User: The target is a bacterial DUF86 domain-containing protein.

Target sequence: MSNEELESFEALTGRFARLSDIIIQKVLRYFDVLDLEDTGTVRDRINRAEKKGVIETAEDFIQIRLLRNEIAHEYKSDTIYAIFESVLELTPILLKSIEKIISYSTRYTDPI

Starting minibinder: DEEEEEEEEELFERLMKTDPDDPEFDRLYRELEKRADPSTPKGREYYYKVLQYFMDKVLKKALQ

Predicted complex (target, then binder):
Amino acid sequence: MSNEELESFEALTGRFARLSDIIIQKVLRYFDVLDLEDTGTVRDRINRAEKKGVIETAEDFIQIRLLRNEIAHEYKSDTIYAIFESVLELTPILLKSIEKIISYSTRYTDPI
Amino acid sequence: DEEEEEEEEELFERLMKTDPDDPEFDRLYRELEKRADPSTPKGREYYYKVLQYFMDKVLKKALQ
């Protein structure tokens, strides 16, 4: 793999990890907080998001979270290609949920 | 208490001027969360506005 290709893959994985983190750790949590349901684990948060219709399949988002954590813990050379493959596989699922997340967010109004 | 509400307002204003990709954003975000009580109207307002910020600055841009 060329240095340019490696830099491109690292940029892709970095953007995937940041987006996943914002969605799972902040946006979905904020939905739960605003719905007065913010309890339990991250798995509970993901399961609630599935029930809300914000994500289609909780298991896919559990895999997204696991991949985000794997990206954060540094690659070994023999796992870097598997990580890139997983990012490419899961990105469409992540992006599909964004449309649902944005739609769901319109139910909240500025309290003013 | 008014002093706590002023601190929350200052943190919120700084947060909204900080790029979501800047490490300072996460620091300000956590400080605001420690203080903002979502069971109160003012705390709920901060949660709502930060949520809309993520929609506008992060999620909608990811679709583009």

Reply: All structures and binding outcomes here are model predictions, so experiments might show something different.

User: Binder D26, in helix 2, forms salt bridges with target R18 and K26. Give a verdict on D26P: tighter, looser, or same binding?

Reply: Much looser, by prediction. The binder docks differently, with P26 just grazing target E99. Proline removes the negative charge and may also distort the helix.

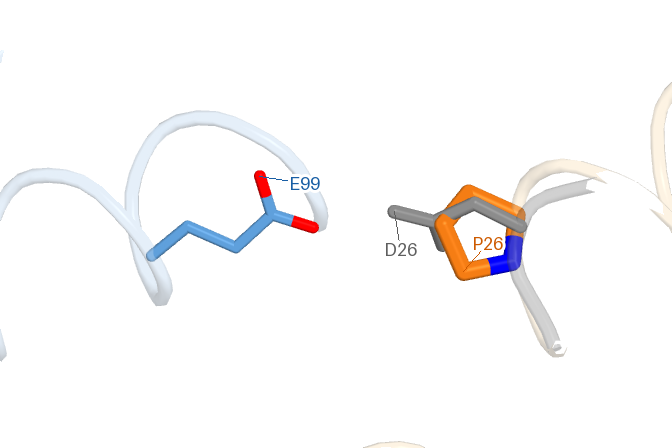
D26P near target E99, with the old binder laid onto the new pose, the old side chain gray, the new one orange and target residues blue. Each close-up shows one of several predicted models, with close polar atoms joined by dashes; the text goes by what most predictions agree on, which may be fewer bonds.

User: Binder M55, in helix 3, rests against target V27, I101, I102 and S105. Is the M55I mutant worse at binding than the running best, still the starting design?

Reply: No, it is predicted to be about equivalent, so M55 stays. I55 only brushes target I102 and S105, and binder L59 loses target I102. The position seems to tolerate a shorter hydrophobic side chain.

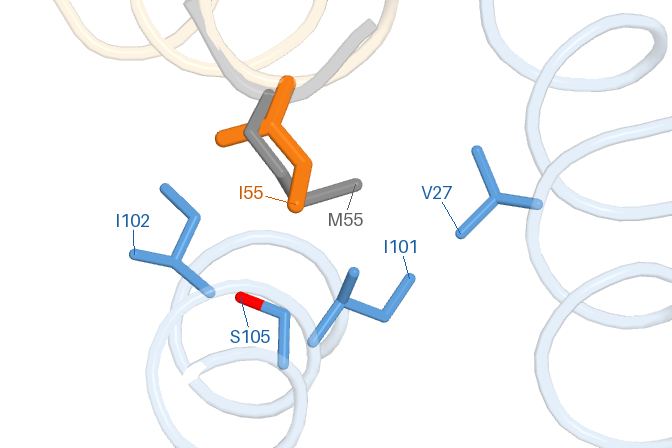
M55I with target V27, I101, I102 and S105.

User: Binder P20, in a loop, hydrogen-bonds through its backbone to target R18. How does P20Q look for binding?

Reply: Very poor; predicted binding deteriorates sharply. The pose shifts, and Q20 finds no lasting contact. Proline's rigidity may hold this loop in shape.

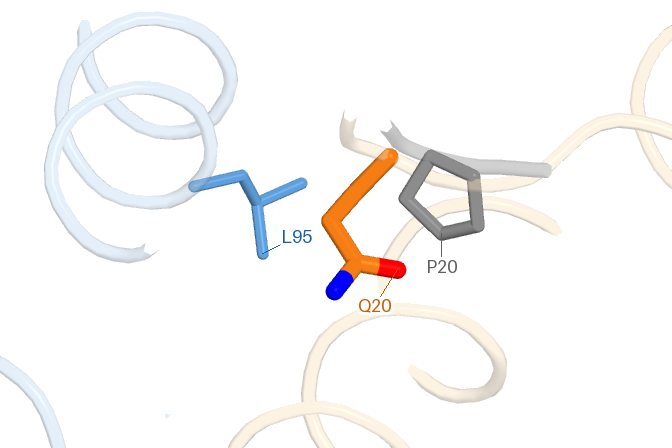
P20Q near target L95, with the old binder laid onto the new pose.

User: Binder Y29, in helix 2, lies against target K26 and Y30. Is Y29F a good or bad idea for binding?

Reply: Neither, really. Predicted binding holds about steady, and Y29 stays. F29 keeps target Y30, binder Y47 and F54 gain packing, and binder P20 loses its hydrogen bond. The hydroxyl appears dispensable.

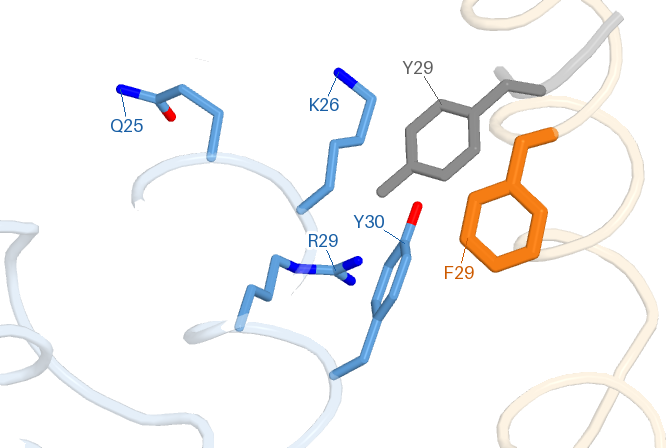
Y29F with target Q25, K26, R29 and Y30.

User: Back to binder P20 and its backbone bond to target R18. What is the verdict on P20L: tighter, looser, or the same?

Reply: Looser, in the model. L20 meets target I22 instead, while binder L59 loses target I102. Hydrophobic contact may explain why leucine costs less than glutamine, but neither supplies proline's backbone constraint.

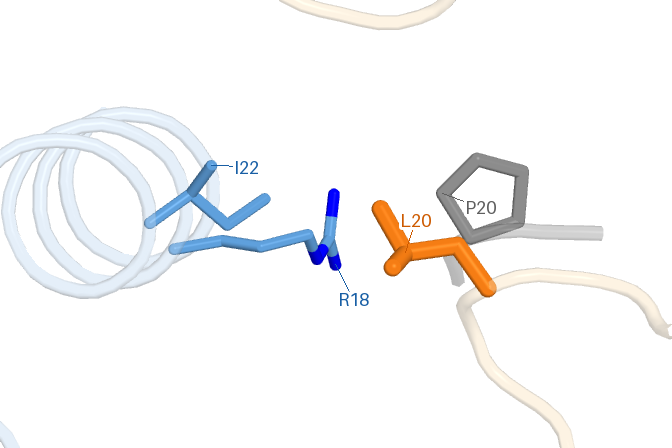
P20L with target R18 and I22.

User: Binder R44, in helix 3, touches target L34 and hydrogen-bonds to its backbone. Does R44P bind worse than the running best?

Reply: Yes, it is predicted to be far worse, with no reliable docking arrangement. Proline cannot donate arginine's hydrogen bond, which may anchor this end of the helix.

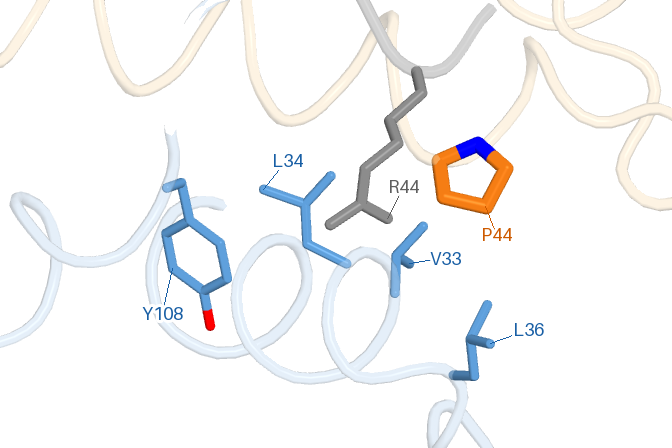
R44P laid onto the earlier design's pose, with target V33, L34, L36 and Y108.

User: Binder L51, in helix 3, nestles among target V27, Y30, F31 and Y108. How does L51Q look?

Reply: Very poor; computed binding falls steeply, and the model cannot place the binder with confidence. Burying a polar amide among these aliphatic and aromatic side chains is probably costly.

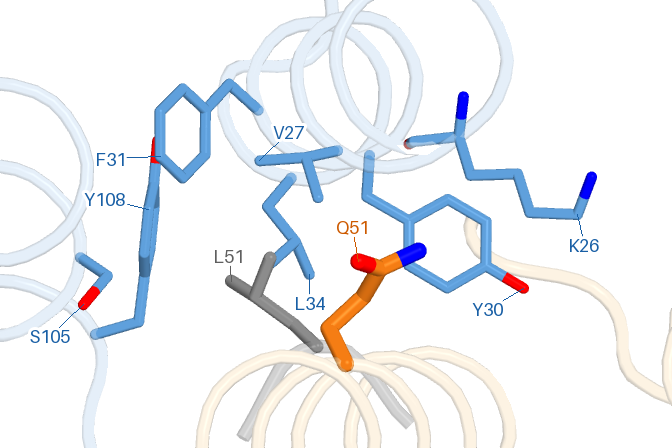
L51Q laid onto the earlier design's pose, with target V27, Y30, F31, Y108 and neighbors.

User: Binder L59, further along helix 3, contacts target I23, I98, I101 and I102. L59I: good idea or bad?

Reply: Bad idea; predicted binding drops. I59 trades target I101 for V27, which binder F54 loses. Both side chains are hydrophobic, so isoleucine's branching near the backbone may simply fit less well.

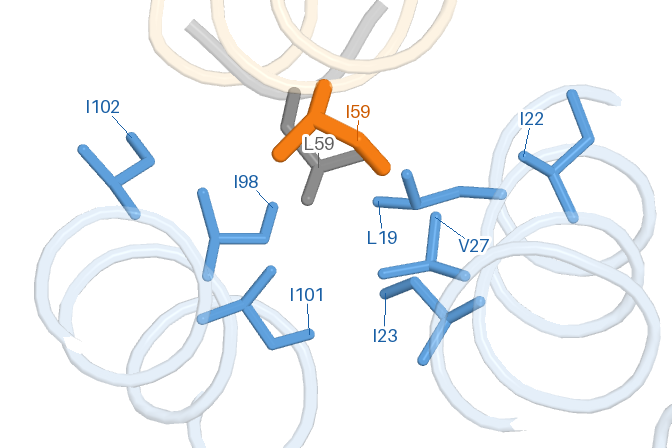
L59I with target I23, V27, I98, I101, I102 and neighbors.

User: Binder D21, in a loop, makes a salt bridge with target R18. Is binding with D21S tighter, looser, or the same?

Reply: Looser, according to the prediction. S21 still touches target R18, but the salt bridge is gone, as is binder P20's hydrogen bond. The arginine likely favors a negatively charged partner.

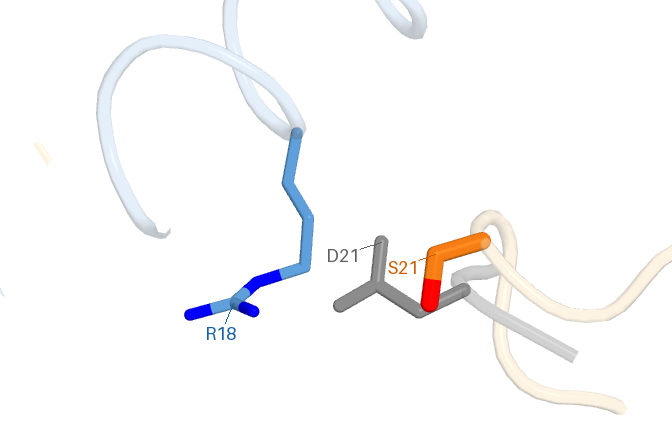
D21S with target R18, the old binder laid onto the new pose.

User: Binder R44 again, which touches target L34 and bonds to its backbone. Is the R44M mutant worse than the running best?

Reply: Yes, far worse in the model, and no dependable pose emerges. Methionine is long and suits helices, so this points to the loss of arginine's charged, hydrogen-bonding tip.

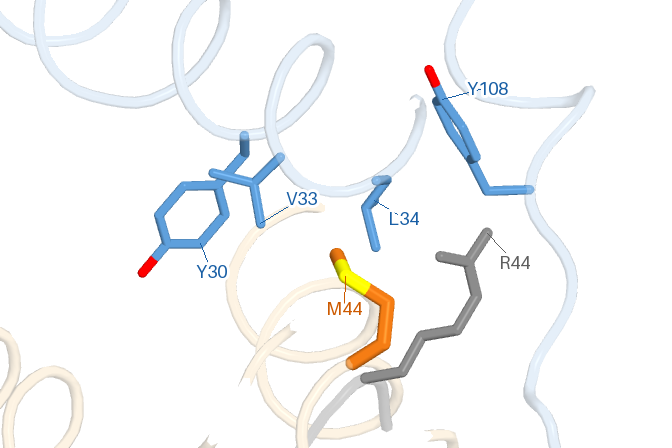
R44M laid onto the earlier design's pose, with target Y30, V33, L34 and Y108.

User: Binder K60, in helix 3, leans on target I102. How does K60L look for binding?

Reply: Poor; binding is expected to deteriorate. L60 keeps that contact, but binder L59 loses target I101 and I102, and binder M55 swaps target V27 for F31. Leucine may disturb its neighbors' packing.

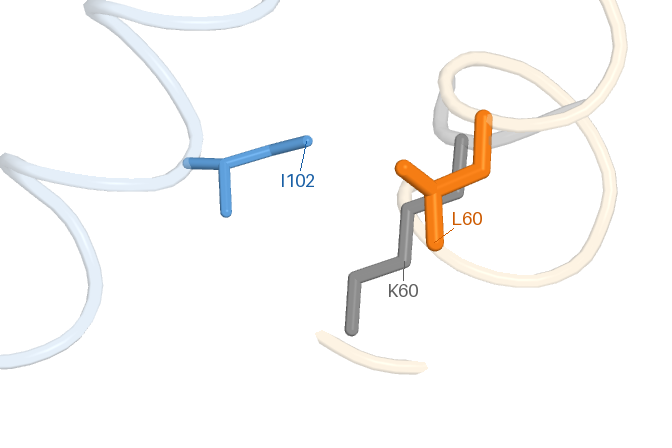
K60L with target I102.

User: Binder K61, also in helix 3, has no consistent contact with the target. Is K61I a good or bad idea?

Reply: Good idea; predicted affinity rises, and this mutant becomes the running best. I61 meets target R15 and L19. The pose shifts, bringing binder P38 and S39 against target L36, though binder P20's hydrogen bond and some packing go. Isoleucine probably extends the hydrophobic face while removing a positive charge near the target's arginines.

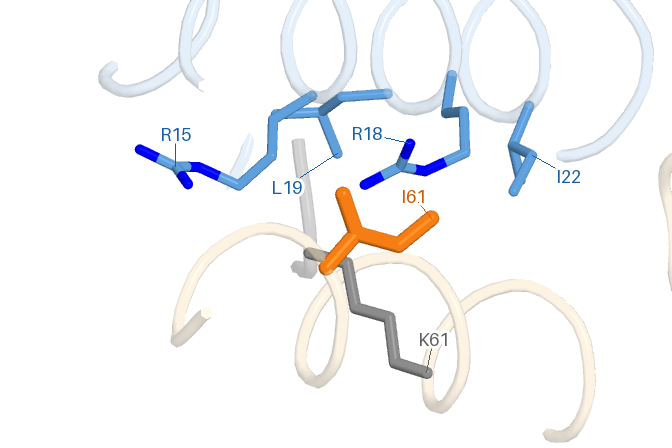
K61I with target R15, R18, L19 and I22, the old binder laid onto the new pose.

User: With K61I in place, binder loop residue P38 sits against target V33 and L36. Your verdict on P38K?

Reply: Looser, by prediction. K38 keeps target V33, but both it and binder S39 lose target L36. Despite new contacts elsewhere, a flexible, charged lysine seems less suited to this hydrophobic patch than proline's compact ring.

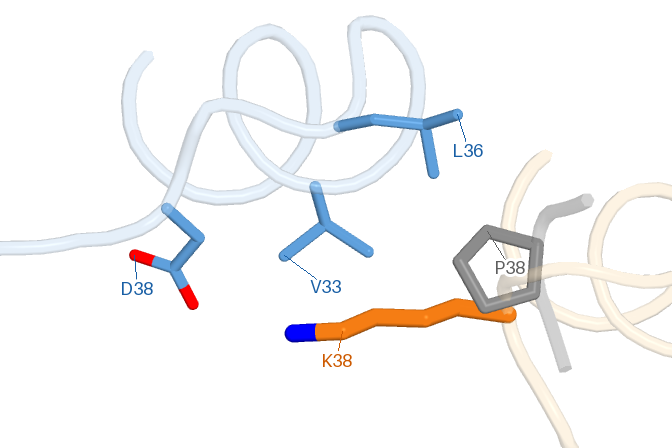
P38K with target V33, L36 and D38.

User: In the running best, binder R44 bonds to the target's L34 backbone and touches target I112. Is R44M worse in this setting?

Reply: Yes, it is predicted to be far worse here too. The binder adopts another pose, with M44 against target V27 and Y30. Hydrophobic packing apparently cannot replace arginine's polar anchor.

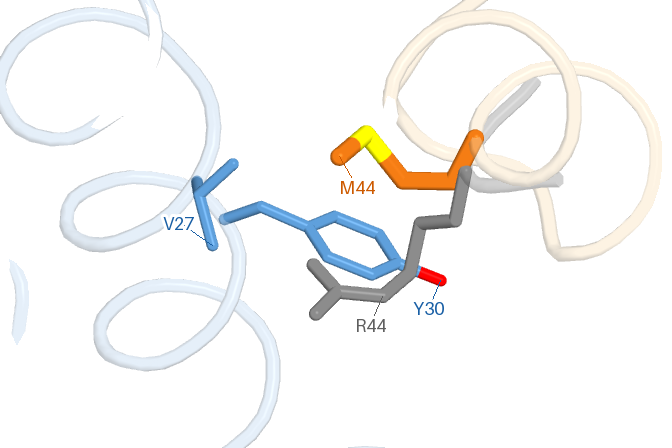
R44M with target V27 and Y30, the old binder laid onto the new pose.

User: Binder Y29 still contacts target K26 and Y30. How does Y29L look?

Reply: Promising: modelled binding improves, and the edit joins K61I in the running best. L29 only skims target R29 and Y30, while binder R44 regains packing against target L34. The contacts do not clearly explain the gain; perhaps the smaller side chain lets the binder settle better.

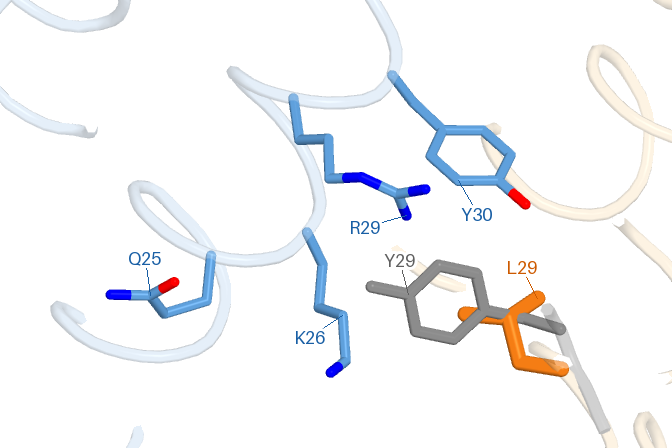
Y29L with target Q25, K26, R29 and Y30.

User: Binder L32, in helix 2, makes no regular contact with the target. L32F: good idea or bad?

Reply: Good idea; computed affinity rises, so the running best takes this edit too. F32 only grazes target Y30, but binder L29 now meets target K26, and binder K57 meets target I22. The larger ring may help indirectly by repositioning nearby side chains.

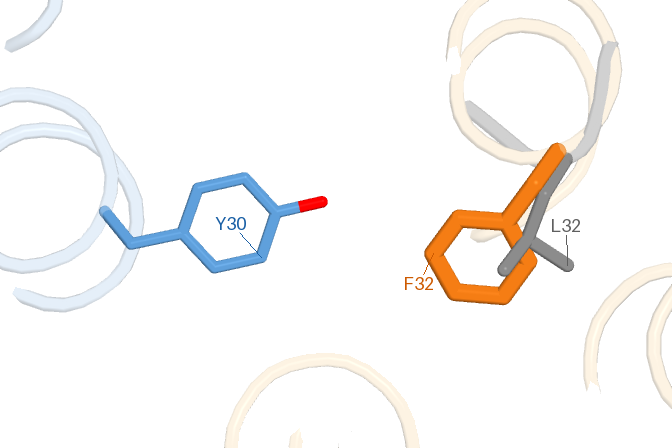
L32F with target Y30.

User: Binder V58, in helix 3, packs against target L19, I22 and I98. Is V58I tighter, looser, or the same?

Reply: About the same, in the prediction, so V58 stays. I58 also reaches target I23 and I101, but binder L51 loses target L34, and binder M55 trades target V27 for S105. The gains and losses may cancel.

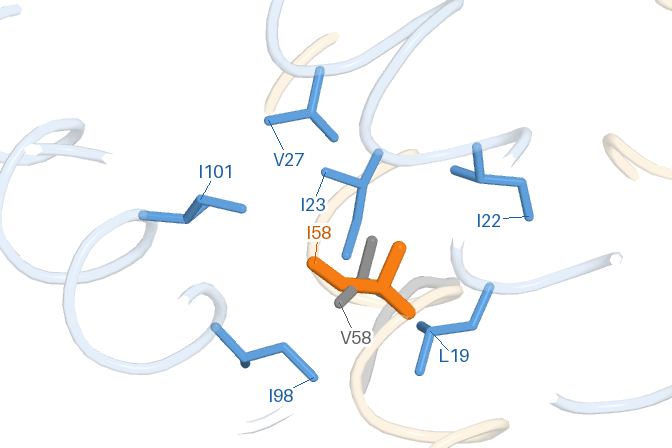
V58I with target L19, I22, I23, V27, I98 and I101.

User: Which design is best overall?

Reply: The one carrying Y29L, L32F and K61I. It is predicted to bind far better than the start, with a confidently modelled interface.

Final sequence: DEEEEEEEEELFERLMKTDPDDPEFDRLLREFEKRADPSTPKGREYYYKVLQYFMDKVLKIALQ

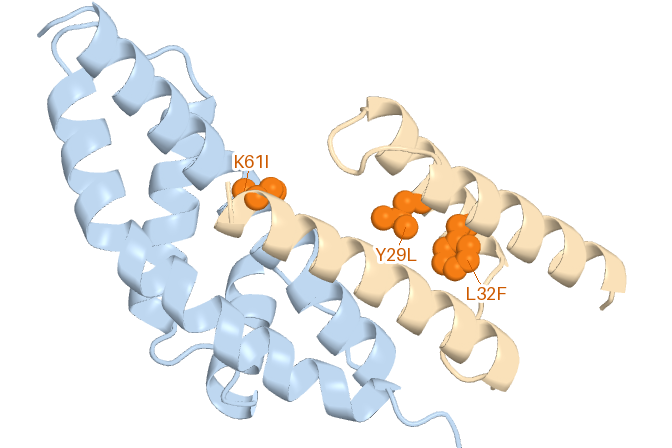
The final complex, with the target pale blue, the binder pale orange and the changed side chains as orange spheres.

User: What does this target want from a binder?

Reply: The predictions favor a helix with a long hydrophobic face. Binder Y47, Y48, V50, L51, F54, M55 and V58 cover a surface that includes target L19, I22, V27, Y30, F31, L34, I101 and Y108. Leucine at binder position 51 looks especially important, and isoleucine at 61 extends the face by target L19. Positions 55 and 58 tolerate isoleucine without gain.

Around that face, the models favor polar anchors: binder R44 bonded to the target's L34 backbone, and acidic residues facing target K26 and R29, as binder D26 and E33 do, though E33 is untested. Binder D21, which pairs with target R18 in the starting design, also does better than serine. Proline is preferred at binder loop positions 20 and 38, and helix 2 benefits from leucine at 29 and phenylalanine at 32.

The predictions argue against replacing R44, putting proline at 26 or 44, or burying a polar group at 51. They also caution against assuming that any hydrophobic edit helps, since L59I and K60L both weaken modelled binding while their neighbors lose contacts.